# Reshaping a minibinder for RsmD

The starting design is a 70-residue minibinder with four helices, set against a surface made mostly of loops. Its target is RsmD, the 16S rRNA (guanine(966)-N(2))-methyltransferase from Flavobacteriales. All structures and binding outcomes here come from computation, not from experiments.

Target sequence: MRIISGIKRGQKIIYPKNSNIRPTTDFAKEALFNILNNNYQFSKINVLDLFAGTGNISFEFASRGCKNITCIDINNSIINSLKKSKVKFDFNIKVIQSDALKFLEVCKEDFEIIFCDPPFTFRYYDSIIDKINERNLLKKNGTLIIEHDNNNRFENCYLNKRYGNVNFSFFANE

Starting design: QLTPDEYADSLGTDDRIRQQKEFTRVFDRKYPNMFERLDAIESEEERRRLKKEANDASLAEAVEIMKRSQ

In silico complex, binder last:
């Protein structure tokens, strides 16, 4: 997988082989960023990546000029890989090892974009949504984006976009 | 008496984090390679059924483990 656009376009993203990461396809990522580019000026927004994994989404934001990105992951070897990649690409990304629900409980920032692509076994999507709303972690024009497979469906999203087996569901500030 | 789903959904934040870790541990042990297996299935209905069976079995065991540790 690679960075599609911006100052690091075409660069490969390296991640641990033994991780249980299922990366977003280049096609689905391009489609997502076409939607986001129509709605946001990336240099002016705060972005939270709650299950950062390879950094596929976060590094794309950074390459496209986003300057305020926070990456969360619970896995230590993933965190170490993210830190190496941020140095390699010279990205100013905050990399924090934490459980996503725990981070949302204590986080004191708000964001225009919160991206959520949890592992296949993750159960508590409603807890993520509820905590973001309860703690007002989305800015007024912000959106929560959940990446999920065709086996999940969210009735409270305002938009769902499907690209093969990948879905993005979009949730507004409540 | 709560079903495993009802029990898991009744938990506060710290207990949900523990339940999620236990669920993932049980699931990965019982169903290695499930990601690859589901990706090979063309029928969306069959994928849903198989994922639901794996989730239900794994959750039931994880809830029992969590209850015993309390």
């Amino acid at each position: 997988m690679r960075i599609i656009s911006g100052i690091k376009r075409g660069q490969k993203i390296i991640y641990p082989k033994n991780s249980n990461i299922r990366p977003t396809t280049d096609f689905a990522k391009e489609a997502l960023f076409n939607i986001l580019n129509n709605n946001y000026q990336f240099s002016k927004i705060n972005v939270l990546d709650l299950f950062a994994g390879t950094g596929n989404i976060s590094f794309e934001f950074a390459s496209r000029g986003c300057k305020n990105i926070t990456c969360i992951d619970i896995n230590n070897s993933i965190i170490n890989s993210l830190k190496k990649s941020k140095v390699k690409f010279d990205f100013n990304i905050k990399v924090i090892q934490s459980d996503a629900l725990k981070f949302l409980e204590v986080c004191k920032e708000d964001f225009e974009i919160i991206f959520c692509d949890p592992p296949f076994t993750f159960r508590y999507y409603d807890s993520i949504i509820d905590k973001i709303n309860e703690r007002n972690l989305l800015k007024k024009n912000g959106t929560l984006i959940i990446e999920h497979d065709n086996n999940n469906r969210f009735e409270n999203c305002y938009l769902n976009k499907r690209y093969g087996n990948v879905n993005f569901s979009f949730f507004a500030n409540e | 008496q709560l079903t495993p789903d009802e029990y898991a959904d009744s938990l506060g934040t710290d207990d949900r984090i523990r339940q999620q870790k236990e669920f993932t541990r049980v699931f990965d042990r019982k169903y290695p390679n499930m990601f690859e297996r589901l990706d090979a299935i063309e029928s969306e209905e069959e994928r849903r059924r198989l994922k639901k069976e794996a989730n239900d079995a794994s959750l039931a065991e994880a809830v029992e483990i969590m209850k015993r540790s309390q």

The binder gathers around the target loop formed by Phe120, Thr121, Phe122, Arg123 and Tyr124. Helix 1 offers acidic side chains to Arg123, helix 2 runs along the loop and reaches Leu101 and Lys102, and helices 3 and 4 meet Phe120 and form salt bridges to the target's Arg22 and Asp149.

Each design is compared with the reference, the best design so far. Replaced residues always belong to the binder, and their contact partners to the target.

## Glu9, Phe11, Lys16 and Ala47

What happens with glutamate in place of Asp9, phenylalanine in place of Leu11, lysine in place of Arg16 and alanine in place of Arg47? Asp9 forms a salt bridge with Arg123, while Arg16 rests on Tyr124 and hydrogen-bonds to Ser127. Leu11 grazes Tyr124, and Arg47 grazes Asn165.

Prediction: Binding is about unchanged, and the reference stays. Lys16 keeps arginine's contacts, but Glu9 loses the salt bridge. Other contacts with Arg123 also fade, perhaps offset by new ones from the binder's Thr13 to Leu101 and Glu105.

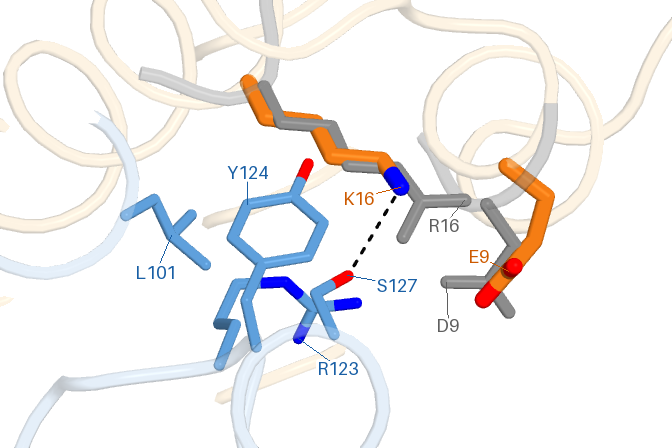
Lysine in place of Arg16 and glutamate in place of Asp9, with old side chains gray, new ones orange, and target Leu101, Arg123, Tyr124 and Ser127 blue. These views use one predicted model apiece and draw its polar contacts as dashes; the text goes by what most predictions agree on, which may be fewer bonds.

## Glu8 and Asp59

How does the design fare with glutamate in place of Ala8 and aspartate in place of Leu59? Ala8 nestles against Arg123 and makes a backbone hydrogen bond to Tyr124. Leu59 only brushes Arg123.

Prediction: It scores below the reference and has no reliable placement. Extra acids might seem to suit an arginine, but position 8 may lack room for glutamate.

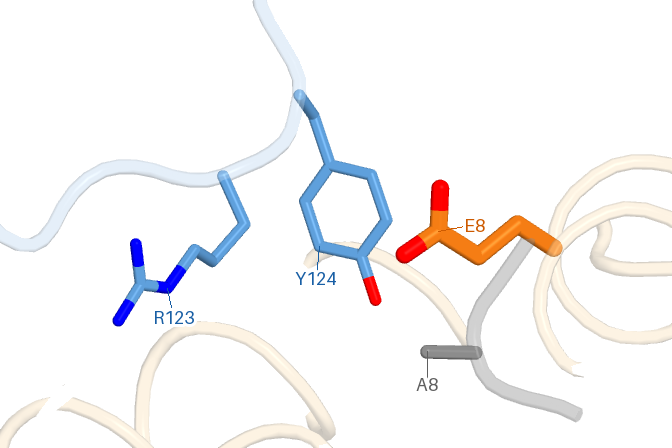
Glutamate in place of Ala8, beside target Arg123 and Tyr124.

## Val8 and Glu21

What about valine in place of Ala8 and glutamate in place of Lys21? Ala8 sits against Arg123 and Tyr124, and Lys21 lightly touches Ile74.

Prediction: Binding is much weaker, and the pose is uncertain. Branched valine could crowd the backbone hydrogen bond, though the charge reversal may also contribute.

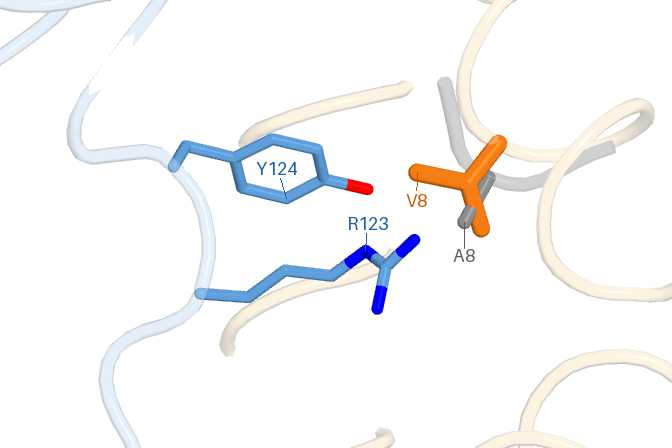
Valine in place of Ala8, laid onto the reference pose near target Arg123 and Tyr124.

## Phe34 and Phe55

What does phenylalanine do in place of both Met34 and Asn55? Met34 lies against Phe120, while Asn55 has no steady partner.

Prediction: Binding is stronger, and this becomes the reference. Phe55 packs against Phe120 and Arg123, and Phe34 makes a backbone hydrogen bond to the target's Asn20. The binder's Phe23 and Leu59 also settle against Arg123. A ring at position 55 plausibly helps by covering aromatic and arginine surfaces, although the two replacements arrive together.

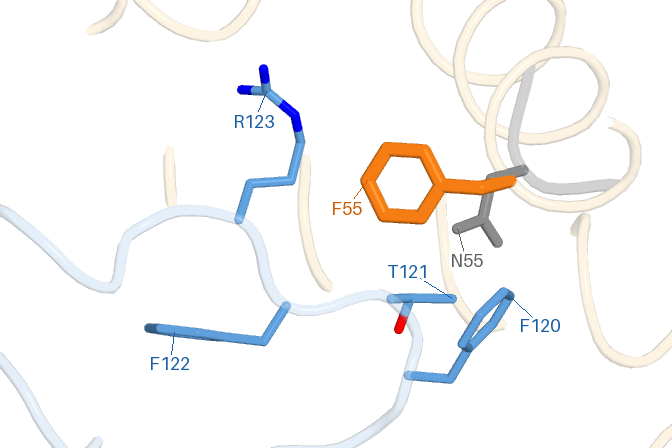
Phenylalanine in place of Asn55 near target Phe120 through Arg123, with the old binder laid onto the new pose.

## Val8, Asn17, His28 and Leu47

What follows from valine in place of Ala8, asparagine in place of Ile17, histidine in place of Asp28 and leucine in place of Arg47? Ala8 meets Arg123 and Tyr124, and Ile17 leans on Asp99 and Lys102. Asp28 hydrogen-bonds to the target's Asn20, and Arg47 skims Asn165.

Prediction: The design scores far below the reference, with no dependable pose. Valine at position 8 is again a suspect, as is the loss of isoleucine's nonpolar packing.

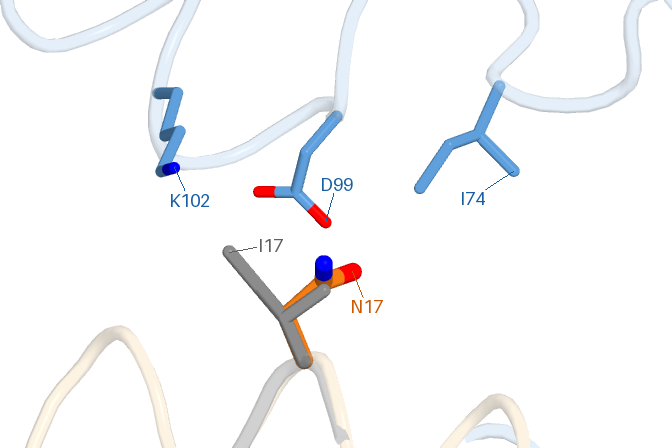
Asparagine in place of Ile17, laid onto the reference pose near target Ile74, Asp99 and Lys102.

## Met51 and Met55

How does methionine behave in place of both Lys51 and Phe55? Both pack against Phe120. Lys51 also pairs with Asp149, and Phe55 touches Arg123.

Prediction: Binding is weaker, and the binder's position is unresolved. Methionine offers neither a polar tip for Asp149 nor a flat ring for Phe120, and either loss could matter.

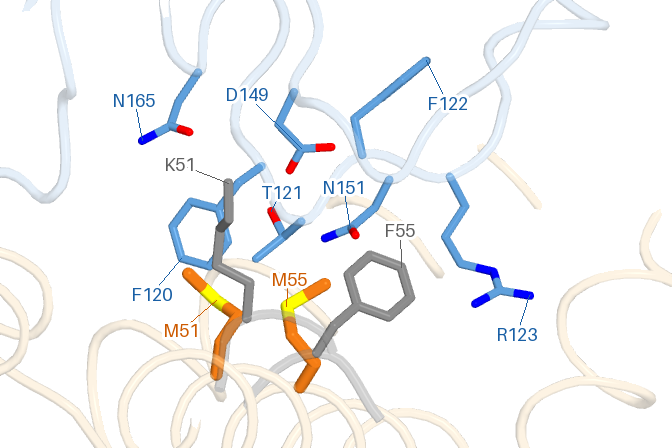
Methionine in place of Lys51 and Phe55, near target Phe120, Arg123 and Asp149.

## Met20, Leu21, Ile23 and Gln48

What comes of methionine in place of Gln20, leucine in place of Lys21, isoleucine in place of Phe23 and glutamine in place of Arg48? Gln20 hydrogen-bonds to the backbone of Thr121 and packs against Phe122 and Tyr124. Lys21 contacts Ile74, Phe23 covers Thr121 and Arg123, and Arg48 grazes Asn151.

Prediction: Binding is much weaker, with no trustworthy pose. Methionine cannot reproduce glutamine's hydrogen bond, one plausible cause among several.

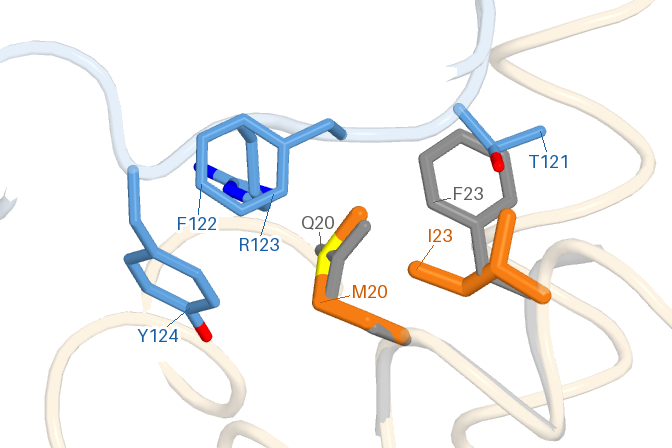
Methionine in place of Gln20 and isoleucine in place of Phe23, beside target Thr121 through Tyr124.

## Asn14, Ile20, His23 and His27

What is the effect of asparagine in place of Asp14, isoleucine in place of Gln20 and histidine in place of both Phe23 and Phe27? Asp14 forms a salt bridge with Lys102. The others converge on Thr121, with Phe27 also touching the target's Asn20 and Phe120.

Prediction: This design falls far below the reference and cannot be placed reliably. Removing a hydrogen-bonding amide while making two rings more polar probably spoils the match to the loop.

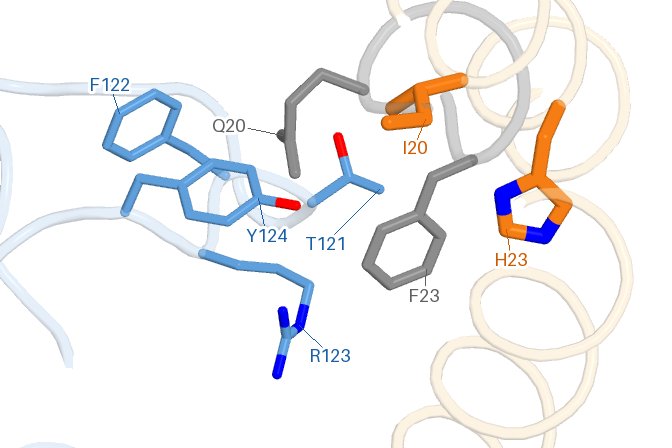
Isoleucine in place of Gln20 and histidine in place of Phe23, laid onto the reference pose beside target Thr121 through Tyr124.

## Asp24 and Ser55

What changes with aspartate in place of Thr24 and serine in place of Phe55? Thr24 hydrogen-bonds to Thr121, and Phe55 spans Phe120 and Arg123.

Prediction: Binding is weaker, and the arrangement is uncertain. Serine is probably too small to stand in for the ring, and aspartate may be costly to bury.

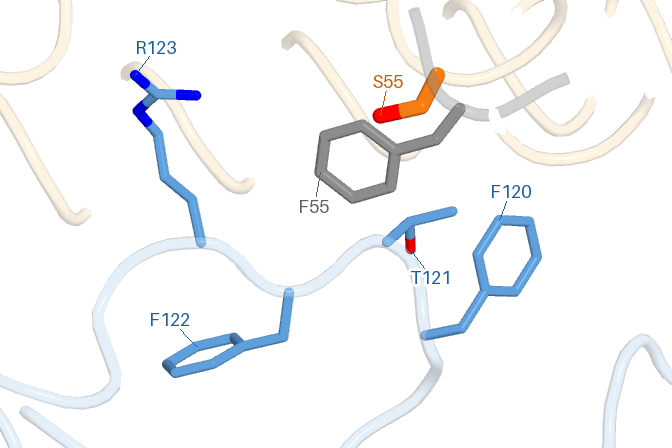
Serine in place of Phe55, near target Phe120 through Arg123.

## Thr28 and Leu51

Where do threonine in place of Asp28 and leucine in place of Lys51 leave the design? Asp28 bonds to the target's Asn20, while Lys51 engages Phe120 and Asp149.

Prediction: It scores far below the reference, without a credible pose. A branched, nonpolar leucine may sit poorly beside charged Asp149, though its effect is not isolated.

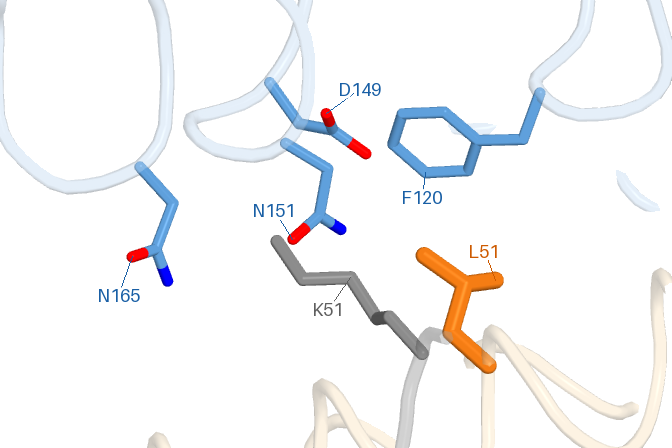
Leucine in place of Lys51, near target Phe120, Asp149, Asn151 and Asn165.

## Ser16 and Met35

What results from serine in place of Arg16 and methionine in place of Phe35? Arg16 reaches Tyr124 and Ser127, and Phe35 lies against the target's Asn20, Arg22 and Phe120.

Prediction: Binding is much weaker, and no clear pose emerges. Serine likely lacks the reach of arginine or lysine, and methionine may fill the ring's space poorly.

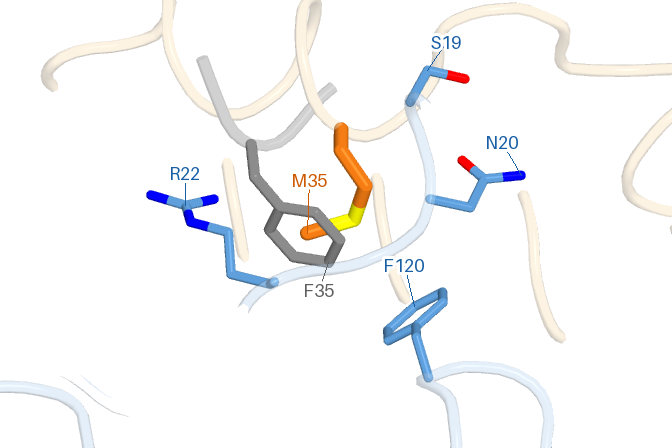
Methionine in place of Phe35, near target Ser19, Asn20, Arg22 and Phe120.

## Asn9, Gln23, Ala28 and Met34

What happens with asparagine in place of Asp9, glutamine in place of Phe23, alanine in place of Asp28 and methionine in place of Phe34? Asp9 pairs with Arg123, and Phe23 covers Thr121 and Arg123. Asp28 and Phe34 both hydrogen-bond to the target's Asn20.

Prediction: The design scores about level with the reference, which stays. Asn9 hydrogen-bonds to Arg123 and Gln23 still touches Thr121, but both bonds to Asn20 disappear. Those bonds seem dispensable, hinting that the earlier gain owes more to Phe55 than to Phe34.

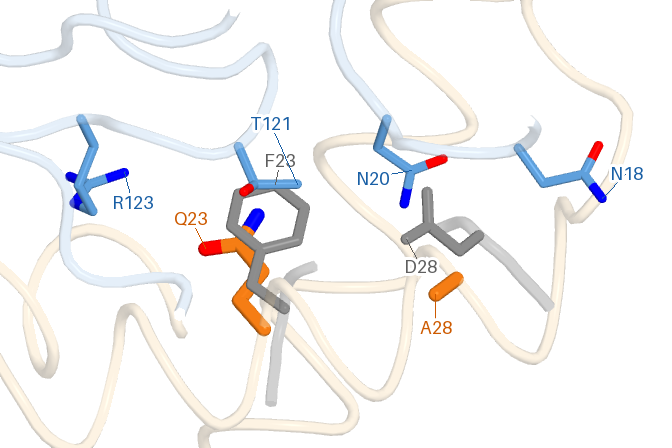
Glutamine in place of Phe23 and alanine in place of Asp28, near target Asn18, Asn20, Thr121 and Arg123.

## Ser9, Ile11, Ser39 and Ala44

How about serine in place of both Asp9 and Asp39, isoleucine in place of Leu11 and alanine in place of Glu44? The acids form salt bridges with the target's Arg123, Arg22 and Arg162, respectively. Leu11 brushes Tyr124.

Prediction: Binding is weaker, with the pose in doubt. Removing several acids at once probably erodes the charge match to these arginines.

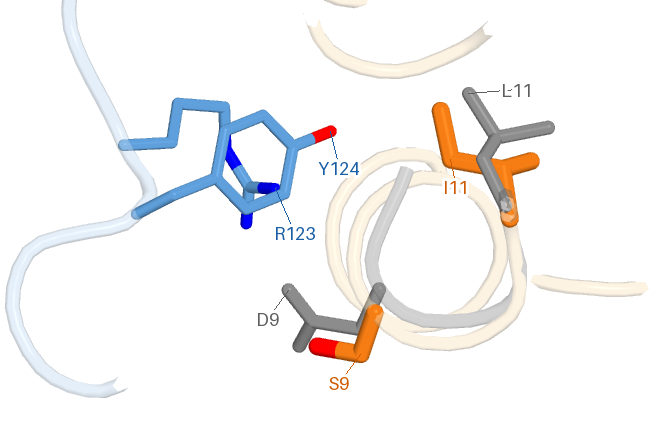
Serine in place of Asp9 and isoleucine in place of Leu11, laid onto the reference pose near target Arg123 and Tyr124.

## Tyr44 and Asn51

What do tyrosine in place of Glu44 and asparagine in place of Lys51 bring? Glu44 pairs with Arg162, and Lys51 runs along Phe120 to Asp149.

Prediction: The design scores below the reference and lacks a reliable pose. Tyrosine gives up the negative charge, and asparagine may be too short to reach both of lysine's partners.

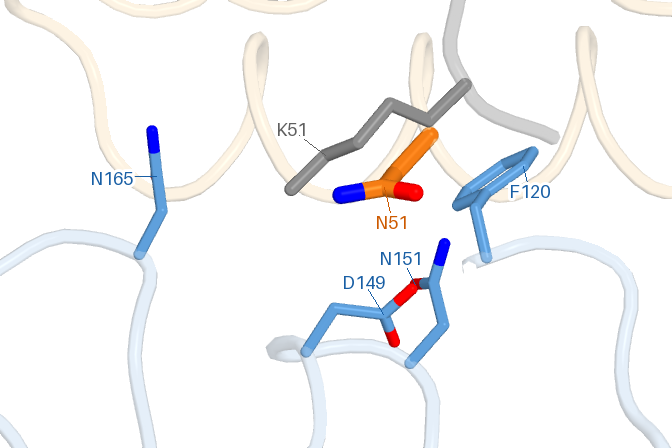
Asparagine in place of Lys51, near target Phe120, Asp149, Asn151 and Asn165.

## Leu13 and Met23

What follows from leucine in place of Thr13 and methionine in place of Phe23? Thr13 has no steady contact, and Phe23 rests on Thr121 and Arg123.

Prediction: Binding is much stronger, making this the new reference. Leu13 packs against Leu101, while Met23 keeps only Thr121. The binder's Phe55 trades Arg123 for Thr121, and its Arg48 gains a backbone hydrogen bond to Asn151. Burying nonpolar surface between two leucines is an attractive explanation, though flexible methionine may also help.

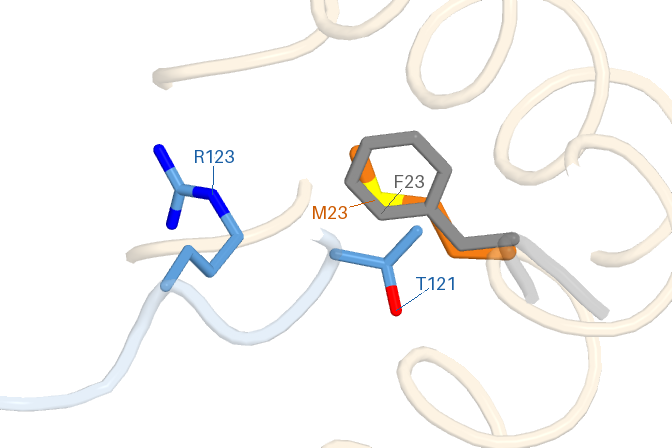
Methionine in place of Phe23, beside target Thr121 and Arg123.

## Leu19, Lys48, Gln51 and Arg52

What comes of leucine in place of Gln19, lysine in place of Arg48, glutamine in place of Lys51 and arginine in place of Lys52? Gln19 hydrogen-bonds to Tyr124, and Lys51 engages Phe120 and Asp149. Arg48 bonds to Asn151, which Lys52 only grazes.

Prediction: The design scores above the reference and replaces it. Lys48 keeps the backbone bond and packs against Asn150 and Asn151, while Arg52 adds a hydrogen bond to Asn151. Gln51 touches Phe120 and Asp149 without a salt bridge, and Leu19 makes only glancing contact. A closer fit along helix 4 may outweigh the lost polar interactions.

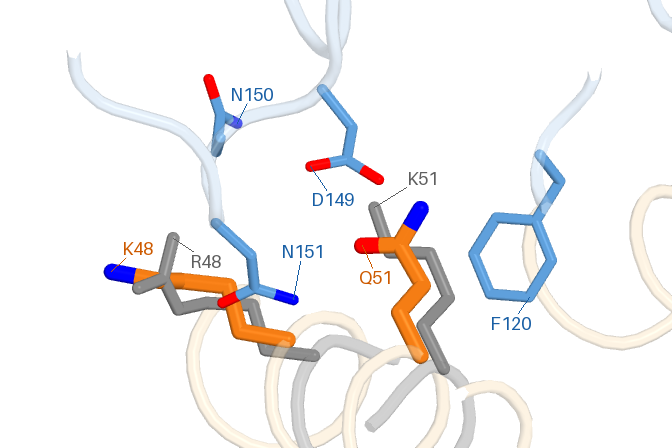
Lysine in place of Arg48 and glutamine in place of Lys51, near target Phe120, Asp149, Asn150 and Asn151.

## Glu13 and Met34

What changes with glutamate in place of Leu13 and methionine in place of Phe34? Leu13 lies against Leu101 and Lys102, while Phe34 skims the target's Asn20 and Phe120.

Prediction: Binding is weaker. Glu13 still touches Lys102, but loses Leu101 and brings its negative charge close to Asp99. Met34 grazes the target's Asn20. Since Met34 appears tolerated in an earlier design, lost packing and repulsion at position 13 are the likelier causes.

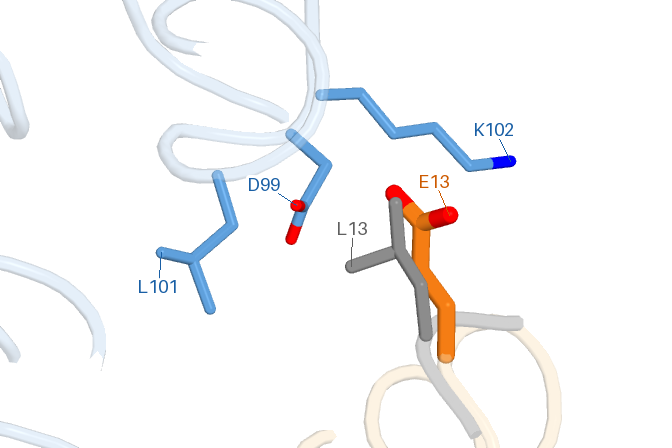
Glutamate in place of Leu13, near target Asp99, Leu101 and Lys102.

## What RsmD wants from a binder

The best design carries Leu13, Leu19, Met23, Phe34, Lys48, Gln51, Arg52 and Phe55. Its predicted binding is much stronger than the starting design's, and its interface is modelled with confidence.

Final design: QLTPDEYADSLGLDDRIRLQKEMTRVFDRKYPNFFERLDAIESEEERKRLQREAFDASLAEAVEIMKRSQ

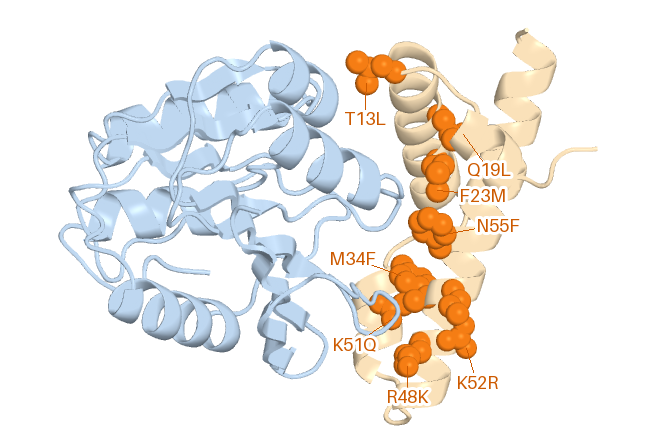
The final complex, with the target pale blue, the binder pale orange and side chains that differ from the start as orange spheres.

Because replacements come in groups, lessons about single positions remain inferences. The predictions favor a binder that surrounds the target's Phe120 with rings at positions 27, 35 and 55, and hydrogen-bonds to Thr121 through its own Gln20 and Thr24. Position 23 need not be aromatic, and methionine fits well. Position 51 appears to want a long side chain with a polar tip, charged or not.

Around that core, they favor leucine at 13 against Leu101, a long basic side chain at 16 for Tyr124 and Ser127, long polar side chains at 48 and 52 for Asn151, and acids facing the target's arginines. They argue against enlarging the binder's Ala8, putting an acid at 13, making position 20 or 51 nonpolar, or stripping away several salt bridges together.